The starting design is a 69-residue minibinder that lays its first two helices against a largely helical face of its target, ATP synthase subunit delta from an Acidobacteriota bacterium.

Target sequence: MSVQARVAKRYSKAFVNAFSEAGTLERELEFLQSICKLKRASGDLDRYLMNVTVKAKQKAEVVKTLCKEMNASDMMTRFLVLLAEKGRLNCLDEIEAAVMDRVNEMQNVRNVSIVSSAPLTEVNRKQMVEALSSTLSSQVRLKEEVDPDIWGGAIVRVGSTVYDGSLKGKMKRLREELVKEK

Starting design: SKEEEIIKLFKKIAKKYPNDKEVGLKAIELMVKVADAEDDDDDDDDDDLEEIYNAFAALMKEADKKKKQ

In silico complex, binder last:
């Protein structure tokens, strides 16, 4: 994972937490998409905001002006101006993508990784997706990997949480842990 | 984790003061600081997050004082 992807993931958490608590997440995501589209469409703007010799204060003034002209909310303006001041505008497209990924997780679509000693049959895959969907109360997009070095059973990753061993017994434990986090 | 505690405190502030723009703007600033802290693996991250947590707690204390006036 690139440094820009790690940074973008952290800023996407801040974006989603702040704006979902304000009840404006969908609107502010639309704005983020619009300003990224404008930046990509304007070669001069893109080059200016990506130029490391331009001082952060200068970039922040441009961002503030853009937010005013595009009728951004005060909170969105503050977020983007702070990004400019921190020198993170070069990650803005990555932040947009990471916010979209996080919003997909919230809308009951979860990416789950599974590592098994042999490829899953279609029947086992379907059963796994159904079991995980029920446990996570979400639609599940399964990413499969095969590692012949593991000893029987499977390793299941949900975000940063890893569950090892028999899936039947561990699914009950996983559900109990996720319910507690609500 | 300290990040999770900060998020819980932010949610309390947002629920209690949903219409206070000053509180909202400061909370955005503090959430960006959380993003800017290095994560994962050392005491420097914990010290930075502790400072941010204390800033959120102070924000709530200041907002509580305004409401009681």
């Amino acid at each position: 994972m690139s440094v820009q992807a790690r940074v973008a993931k952290r800023y996407s958490k801040a974006f989603v937490n702040a704006f979902s608590e304000a009840g404006t997440l969908e609107r502010e995501l639309e704005f983020l998409q619009s300003i990224c589209k404008l930046k990509r469409a304007s070669g001069d703007l893109d080059r200016y905001l990506m130029n490391v010799t331009v001082k952060a204060k200068q970039k922040a003034e441009v961002v503030k002006t853009l937010c005013k002209e595009m009728n951004a909310s005060d909170m969105m303006t503050r977020f983007l101006v702070l990004l400019a001041e921190k020198g993170r505008l070069n990650c803005l497209d990555e932040i947009e993508a990471a916010v979209m990924d996080r919003v997909n997780e919230m809308q009951n679509v979860r990416n789950v990784s599974i590592v098994s000693s042999a490829p899953l049959t279609e029947v086992n895959r379907k059963q796994m997706v159904e079991a995980l969907s029920s446990t996570l109360s979400s639609q599940v997009r399964l990413k499969e990997e095969v590692d012949p070095d593991i000893w029987g059973g499977a390793i299941v990753r949900v975000g940063s949480t890893v569950y090892d061993g028999s899936l039947k017994g561990k699914m009950k434990r996983l559900r109990e842990e996720l319910v507690k986090e609500k | 984790s300290k990040e999770e505690e900060i998020i819980k405190l932010f949610k309390k502030i947002a629920k209690k003061y949903p219409n206070d723009k000053e509180v909202g703007l400061k909370a955005i600033e503090l959430m960006v600081k959380v993003a800017d802290a290095e994560d994962d693996d050392d005491d420097d991250d914990d010290d930075d997050l502790e400072e941010i947590y204390n800033a959120f707690a102070a924000l709530m204390k200041e907002a509580d004082k305004k409401k009681k006036q």

The binder's second helix supplies most of the interface. Its Leu25, Ile28 and Val32 cover a patch that includes the target's Tyr11, Phe19, Met75, Phe79 and Leu82, while its Lys21, Glu29, Asp36 and Asp39 form salt bridges around the edge. The first helix runs past the target's Lys13, Asn17, Ala18 and Glu21. All structures and binding outcomes described here are computed predictions, not laboratory measurements.

The first candidate carries p.Phe10His, in the first helix, where the phenylalanine rests against the target's Ala18 and Glu21. With this substitution, the binder is predicted to bind more tightly, and the candidate becomes the working design. His10 keeps the contact with Ala18, although both it and the binder's Lys11 lose touch with Glu21. A smaller, more polar ring may suit a site so close to a carboxylate, but the contacts alone do not explain the gain.

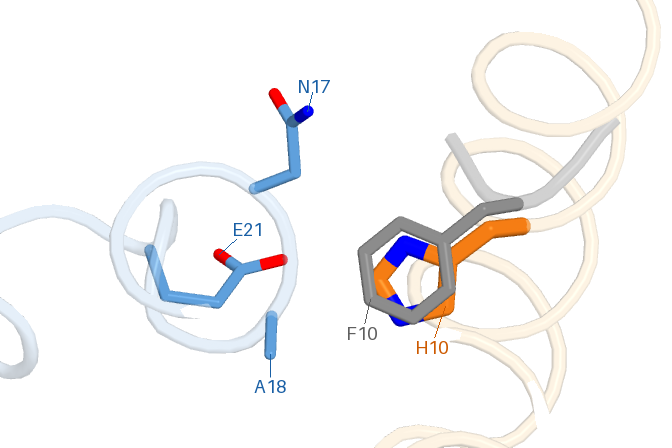
The site of p.Phe10His beside the target's Asn17, Ala18 and Glu21, with the old side chain in gray, the new one in orange and target residues in blue. Throughout, dashed lines are the polar contacts of just the one model drawn; only those that persist from model to model count as bonds in the text.

In p.Lys21Leu/p.Ile28Met, the binder's Lys21 is the salt-bridge partner of the target's Asp74, and Ile28 sits among the target's Phe19, Met75, Arg78 and Phe79. Introduced into the working design, the pair produces a large loss in predicted binding. The candidate has no reliable placement on the target. Leucine cannot pair with a charge, and flexible methionine may fill the hydrophobic patch less well than branched isoleucine; either could be responsible.

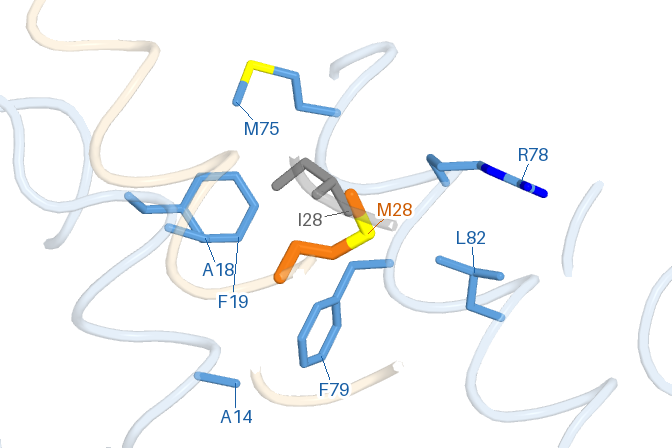
The site of p.Ile28Met, overlaid on the earlier design's pose, near the target's Phe19, Met75, Arg78 and Phe79.

The candidate p.Glu3Gln/p.Ile7Ala/p.Glu29Lys/p.Ala35Gln alters both helices. The binder's Glu3 and Glu29 pair with the target's Lys13 and Arg78 respectively, Ile7 touches the target's Asn17, and Ala35 lies against its Arg10 and Tyr11. These substitutions probably impair binding severely, according to the prediction, which settles on no clear arrangement. Lys29 would face a like charge and Gln35 may be too large for its site, but the effects cannot be separated.

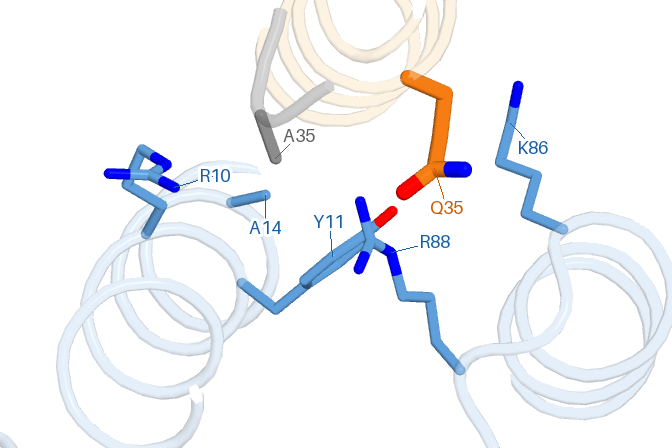
The site of p.Ala35Gln, overlaid on the earlier design's pose, near the target's Arg10, Tyr11 and Ala14.

Of the binder residues replaced in p.Glu5Lys/p.Ile6Ala/p.His10Phe/p.Asp47Glu, only His10 has a steady contact, with the target's Ala18. The combination is expected to lower affinity sharply, and no dependable complex emerges. Phe10 is tolerated in the starting design, so its return seems an insufficient explanation. The other changes may disturb the binder's own fold, for instance by trimming Ile6, though the contacts do not settle this.

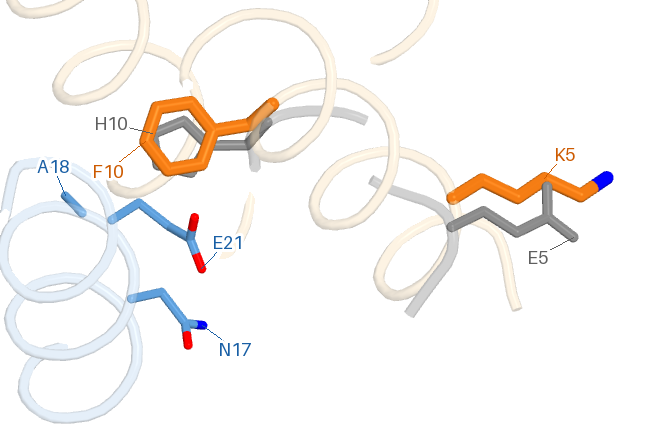
The sites of p.His10Phe and p.Glu5Lys, with the target's Asn17, Ala18 and Glu21.

The substitutions p.Lys21Asn/p.Leu25Phe/p.Met31Ile/p.Val32Ala all fall in the binder's second helix. On the target, Lys21 meets Asp74; Leu25 meets Asp74, Met75 and Arg78; Met31 meets Asn17; and Val32 meets Phe79, Leu82 and Lys86. With these changes, the binder is predicted to bind far less tightly, and its position becomes uncertain. A lost charge pair, a bulky ring at 25, a branched side chain at 31 and a gap at 32 are all possible causes.

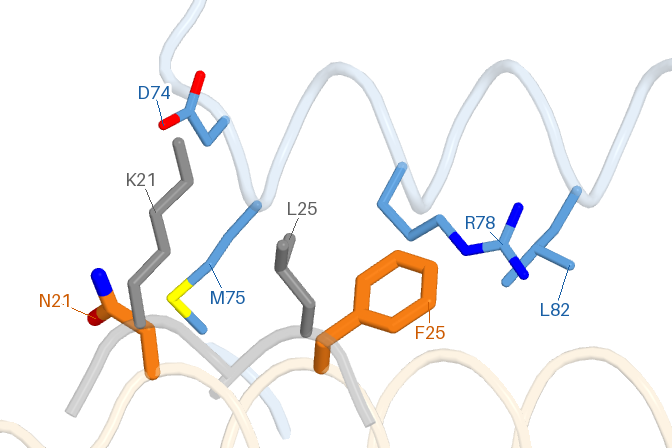
The sites of p.Leu25Phe and p.Lys21Asn, overlaid on the earlier design's pose, near the target's Asp74, Met75, Arg78 and Leu82.

The candidate p.Lys21Gly/p.Leu25Ala/p.Glu29Asp/p.Ala35Pro changes the same helix, replacing residues that contact the target from Asp74 and Met75, through Arg78 and Leu82, to Arg10 and Tyr11. Introduced into the working design, the set produces a steep loss in computed binding, with no convincing docked structure. The shorter side chains may fail to reach their partners, and both glycine and proline tend to destabilize helices.

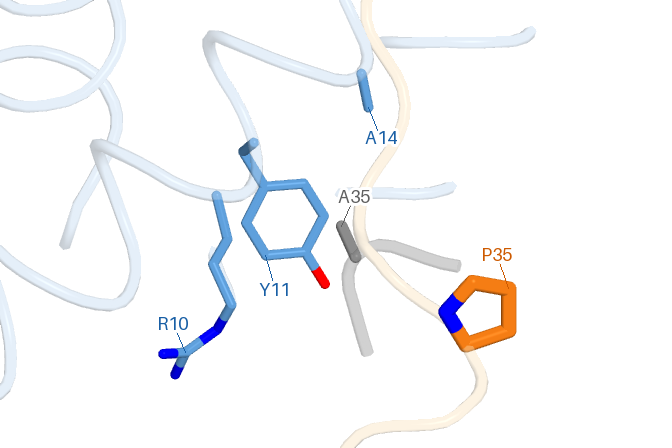
The site of p.Ala35Pro, overlaid on the earlier design's pose, beside the target's Arg10, Tyr11 and Ala14.

The single substitution p.Asp36Met replaces a binder residue that forms a hydrogen bond with the target's Tyr11 and a salt bridge with its Lys86. On the modelled evidence, it probably impairs binding greatly, and the binder can no longer be placed with confidence. Here the loss belongs to one position. Methionine has no charge and accepts hydrogen bonds poorly, which suggests that the carboxylate anchors this part of the helix.

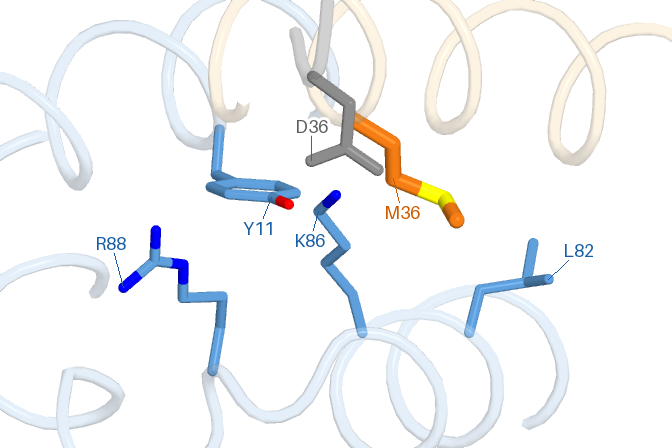
The site of p.Asp36Met among the target's Tyr11, Leu82, Lys86 and Arg88.

In the binder's first helix, p.Lys15Arg replaces a lysine that has no persistent contact with the target. It is expected to leave affinity essentially intact, and the working design stays as it is. Arg15 forms a salt bridge with the target's Glu21, which the binder's His10, Lys11 and Ala14 now also touch. Meanwhile, the binder's Ile7 loses the target's Asn17 and its Leu25 loses Arg78, so gains and losses may cancel.

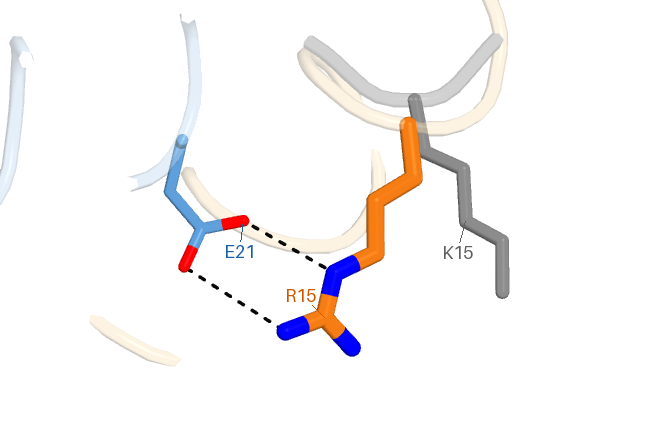
The site of p.Lys15Arg beside the target's Glu21.

In p.Glu29Ile/p.Met31His, the binder's Glu29 pairs with the target's Arg78 and touches Leu82, while Met31 lies against the target's Asn17. With this pair, the binder is predicted to bind much less tightly, and no well-defined complex results. Isoleucine removes the charge pair, and histidine puts a rigid polar ring near the target's Ala14 and Ala18. Either change may be costly.

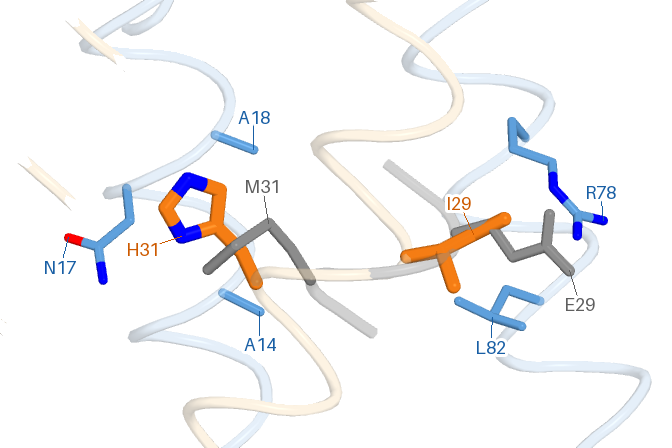
The sites of p.Met31His and p.Glu29Ile, with the target's Ala14, Asn17, Ala18, Arg78 and Leu82.

The candidate p.Lys15Arg/p.Met31Leu again replaces the binder's free Lys15, together with the methionine that touches the target's Asn17. Introduced into the working design, the pair produces a gain in predicted binding, and both substitutions are carried forward. Leu31 lies across the target's Ala14, Asn17 and Ala18. Arg15 and its neighbors again gather around the target's Glu21, although the binder's Glu3 loses its salt bridge and His10 leaves Ala18. Because p.Lys15Arg alone makes little difference, the leucine appears to provide the gain, at least alongside Arg15, perhaps by fitting the shallow alanine surface more snugly.

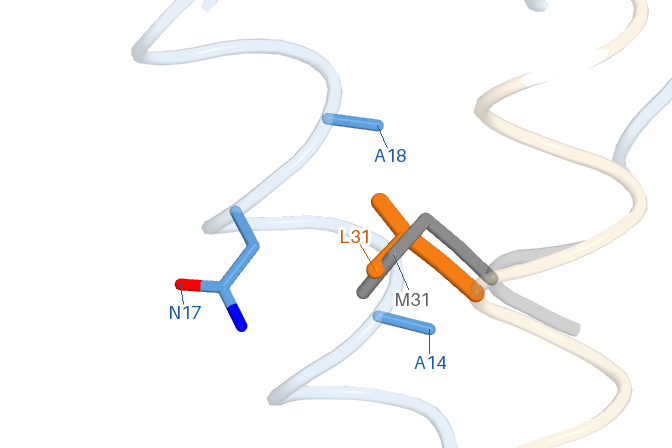
The site of p.Met31Leu against the target's Ala14, Asn17 and Ala18.

With p.Glu29Tyr/p.Asp36Trp, aromatic rings replace the binder's acidic partners of the target's Arg78 and of its Tyr11 and Lys86. The prediction indicates that this probably impairs binding heavily, and it yields no trustworthy pose. The result agrees with p.Asp36Met and suggests that nonpolar bulk cannot stand in for the carboxylate at 36, although Tyr29 may add to the loss.

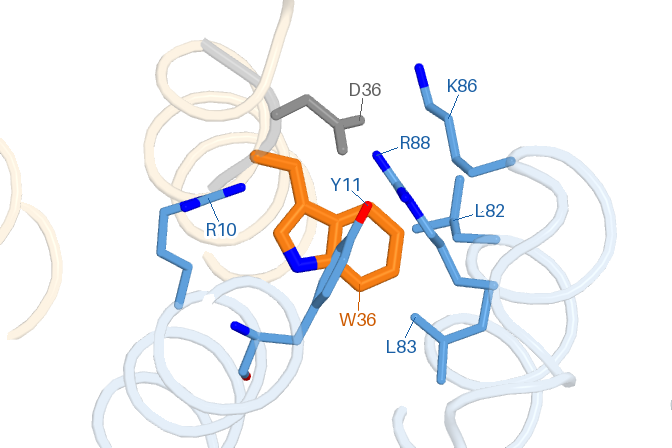
The site of p.Asp36Trp, overlaid on the earlier design's pose, near the target's Tyr11, Leu82, Lys86 and Arg88.

The candidate p.Leu25Ile/p.Glu38Met/p.Asp39Ile/p.Asp41Gly mainly alters the end of the binder's second helix. Glu38 touches the target's Arg10, Asp39 forms salt bridges with Arg10 and Arg88, and Asp41 lies in a loop without lasting contact; further back, Leu25 meets the target's Asp74, Met75 and Arg78. The combination is expected to raise affinity, and it becomes the working design. Ile39 rests on the target's Val7, Arg10 and Tyr11 and makes a backbone hydrogen bond with Arg6. Met38 stays on Arg10, Ile25 gives up Met75, and Gly41 remains free. The binder's Glu3 and Asp36 regain their salt bridges with the target's Lys13 and Arg88 respectively. Covering nonpolar surface around Val7 may outweigh the charge pairs lost at 39, but no substitution can be credited individually.

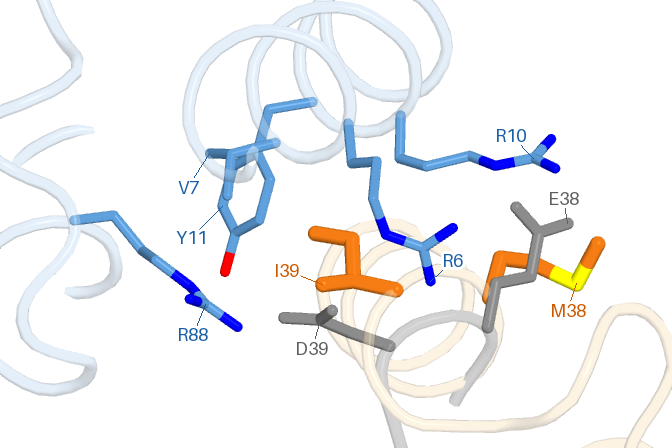
The sites of p.Asp39Ile and p.Glu38Met, with the target's Arg6, Val7, Arg10, Tyr11 and Arg88.

In the binder's third helix, p.Glu51Ala replaces a glutamate with no regular target contact. With it, the binder is predicted to bind about as tightly, and the substitution is not kept. Ala51 is likewise clear of the target, and alanine suits a helix, which may explain the tolerance.

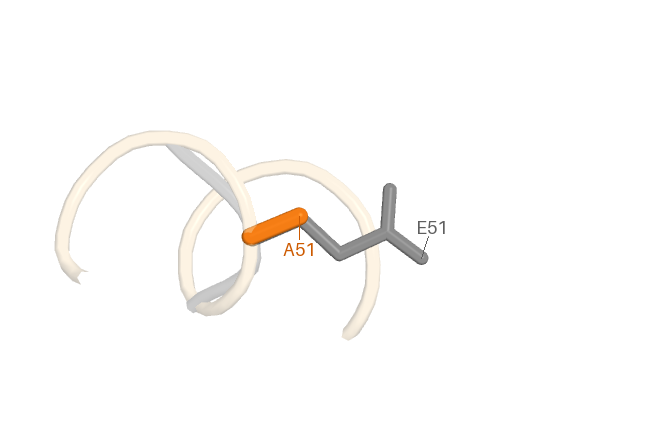
The site of p.Glu51Ala, with no target residue near enough to be drawn.

The substitution p.Lys12Glu reverses a charge in the binder's first helix, at a position that does not steadily engage the target. Introduced into the working design, it produces no appreciable change in computed binding and is set aside. Glu12 finds no partner on the target either, so its charge presumably matters little.

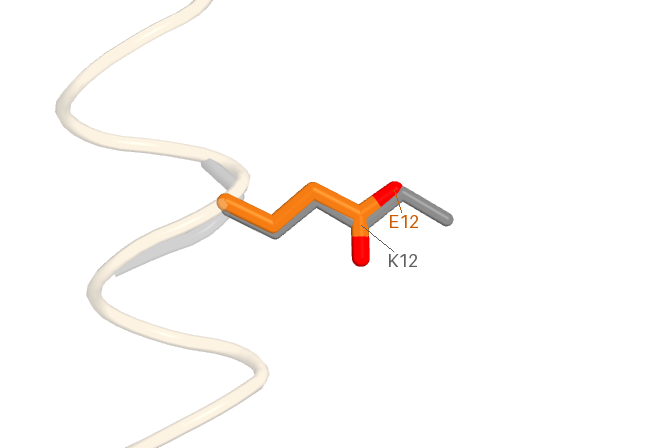
The site of p.Lys12Glu, with no target residue near enough to be drawn.

In p.Glu4Asp/p.Ala14Ser, the binder's Glu4 has no stable target contact, while its Ala14 touches the target's Glu21. The pair probably makes little difference to predicted binding and is not adopted. Asp4 stays free and Ser14 keeps the contact, suggesting that either small side chain fits here.

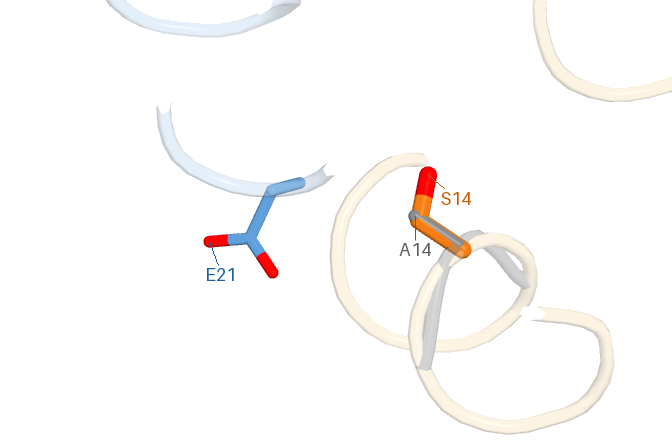
The site of p.Ala14Ser beside the target's Glu21.

The best design overall therefore carries p.Phe10His/p.Lys15Arg/p.Leu25Ile/p.Met31Leu/p.Glu38Met/p.Asp39Ile/p.Asp41Gly. Its interface is modelled with confidence, and its predicted binding is far better than that of the starting design.

Final design: SKEEEIIKLHKKIARKYPNDKEVGIKAIELLVKVADAMIDGDDDDDDDLEEIYNAFAALMKEADKKKKQ

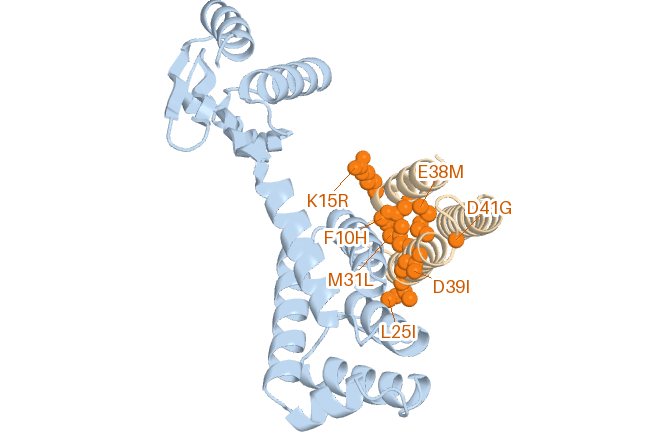
The whole final complex, with the target in pale blue, the binder in pale orange and the side chains that differ from the start as orange spheres.

Against this target, the predictions favor a helix with a compact aliphatic face. The binder's Ile28 and Val32 cover the patch around the target's Phe19, Phe79 and Leu82, with isoleucine or leucine alongside at 25. Leucine at 31 fits over the target's Ala14 and Ala18, a small residue at 35 lies against Arg10 and Tyr11, and nonpolar residues at 38 and 39, favored as part of a group, extend the cover to Val7. Acidic side chains meet the basic rim: the binder's Asp36 with the target's Tyr11, Lys86 and Arg88, Glu29 with Arg78, Asp40 with Arg88 and Glu3 with Lys13. On the binder's first helix, histidine is favored over phenylalanine at 10, and Arg15 pairs with the target's Glu21, though with no predicted gain by itself.

The clearest thing to avoid is a nonpolar replacement for the binder's Asp36. Replacing Lys21 or Glu29, shrinking Val32, or placing a larger residue or proline at 35 also accompanies large predicted losses, though only in combination with other changes. Binder positions 4, 12 and 51 tolerate the substitutions tried, but lack of target contact does not guarantee that a residue can be changed freely.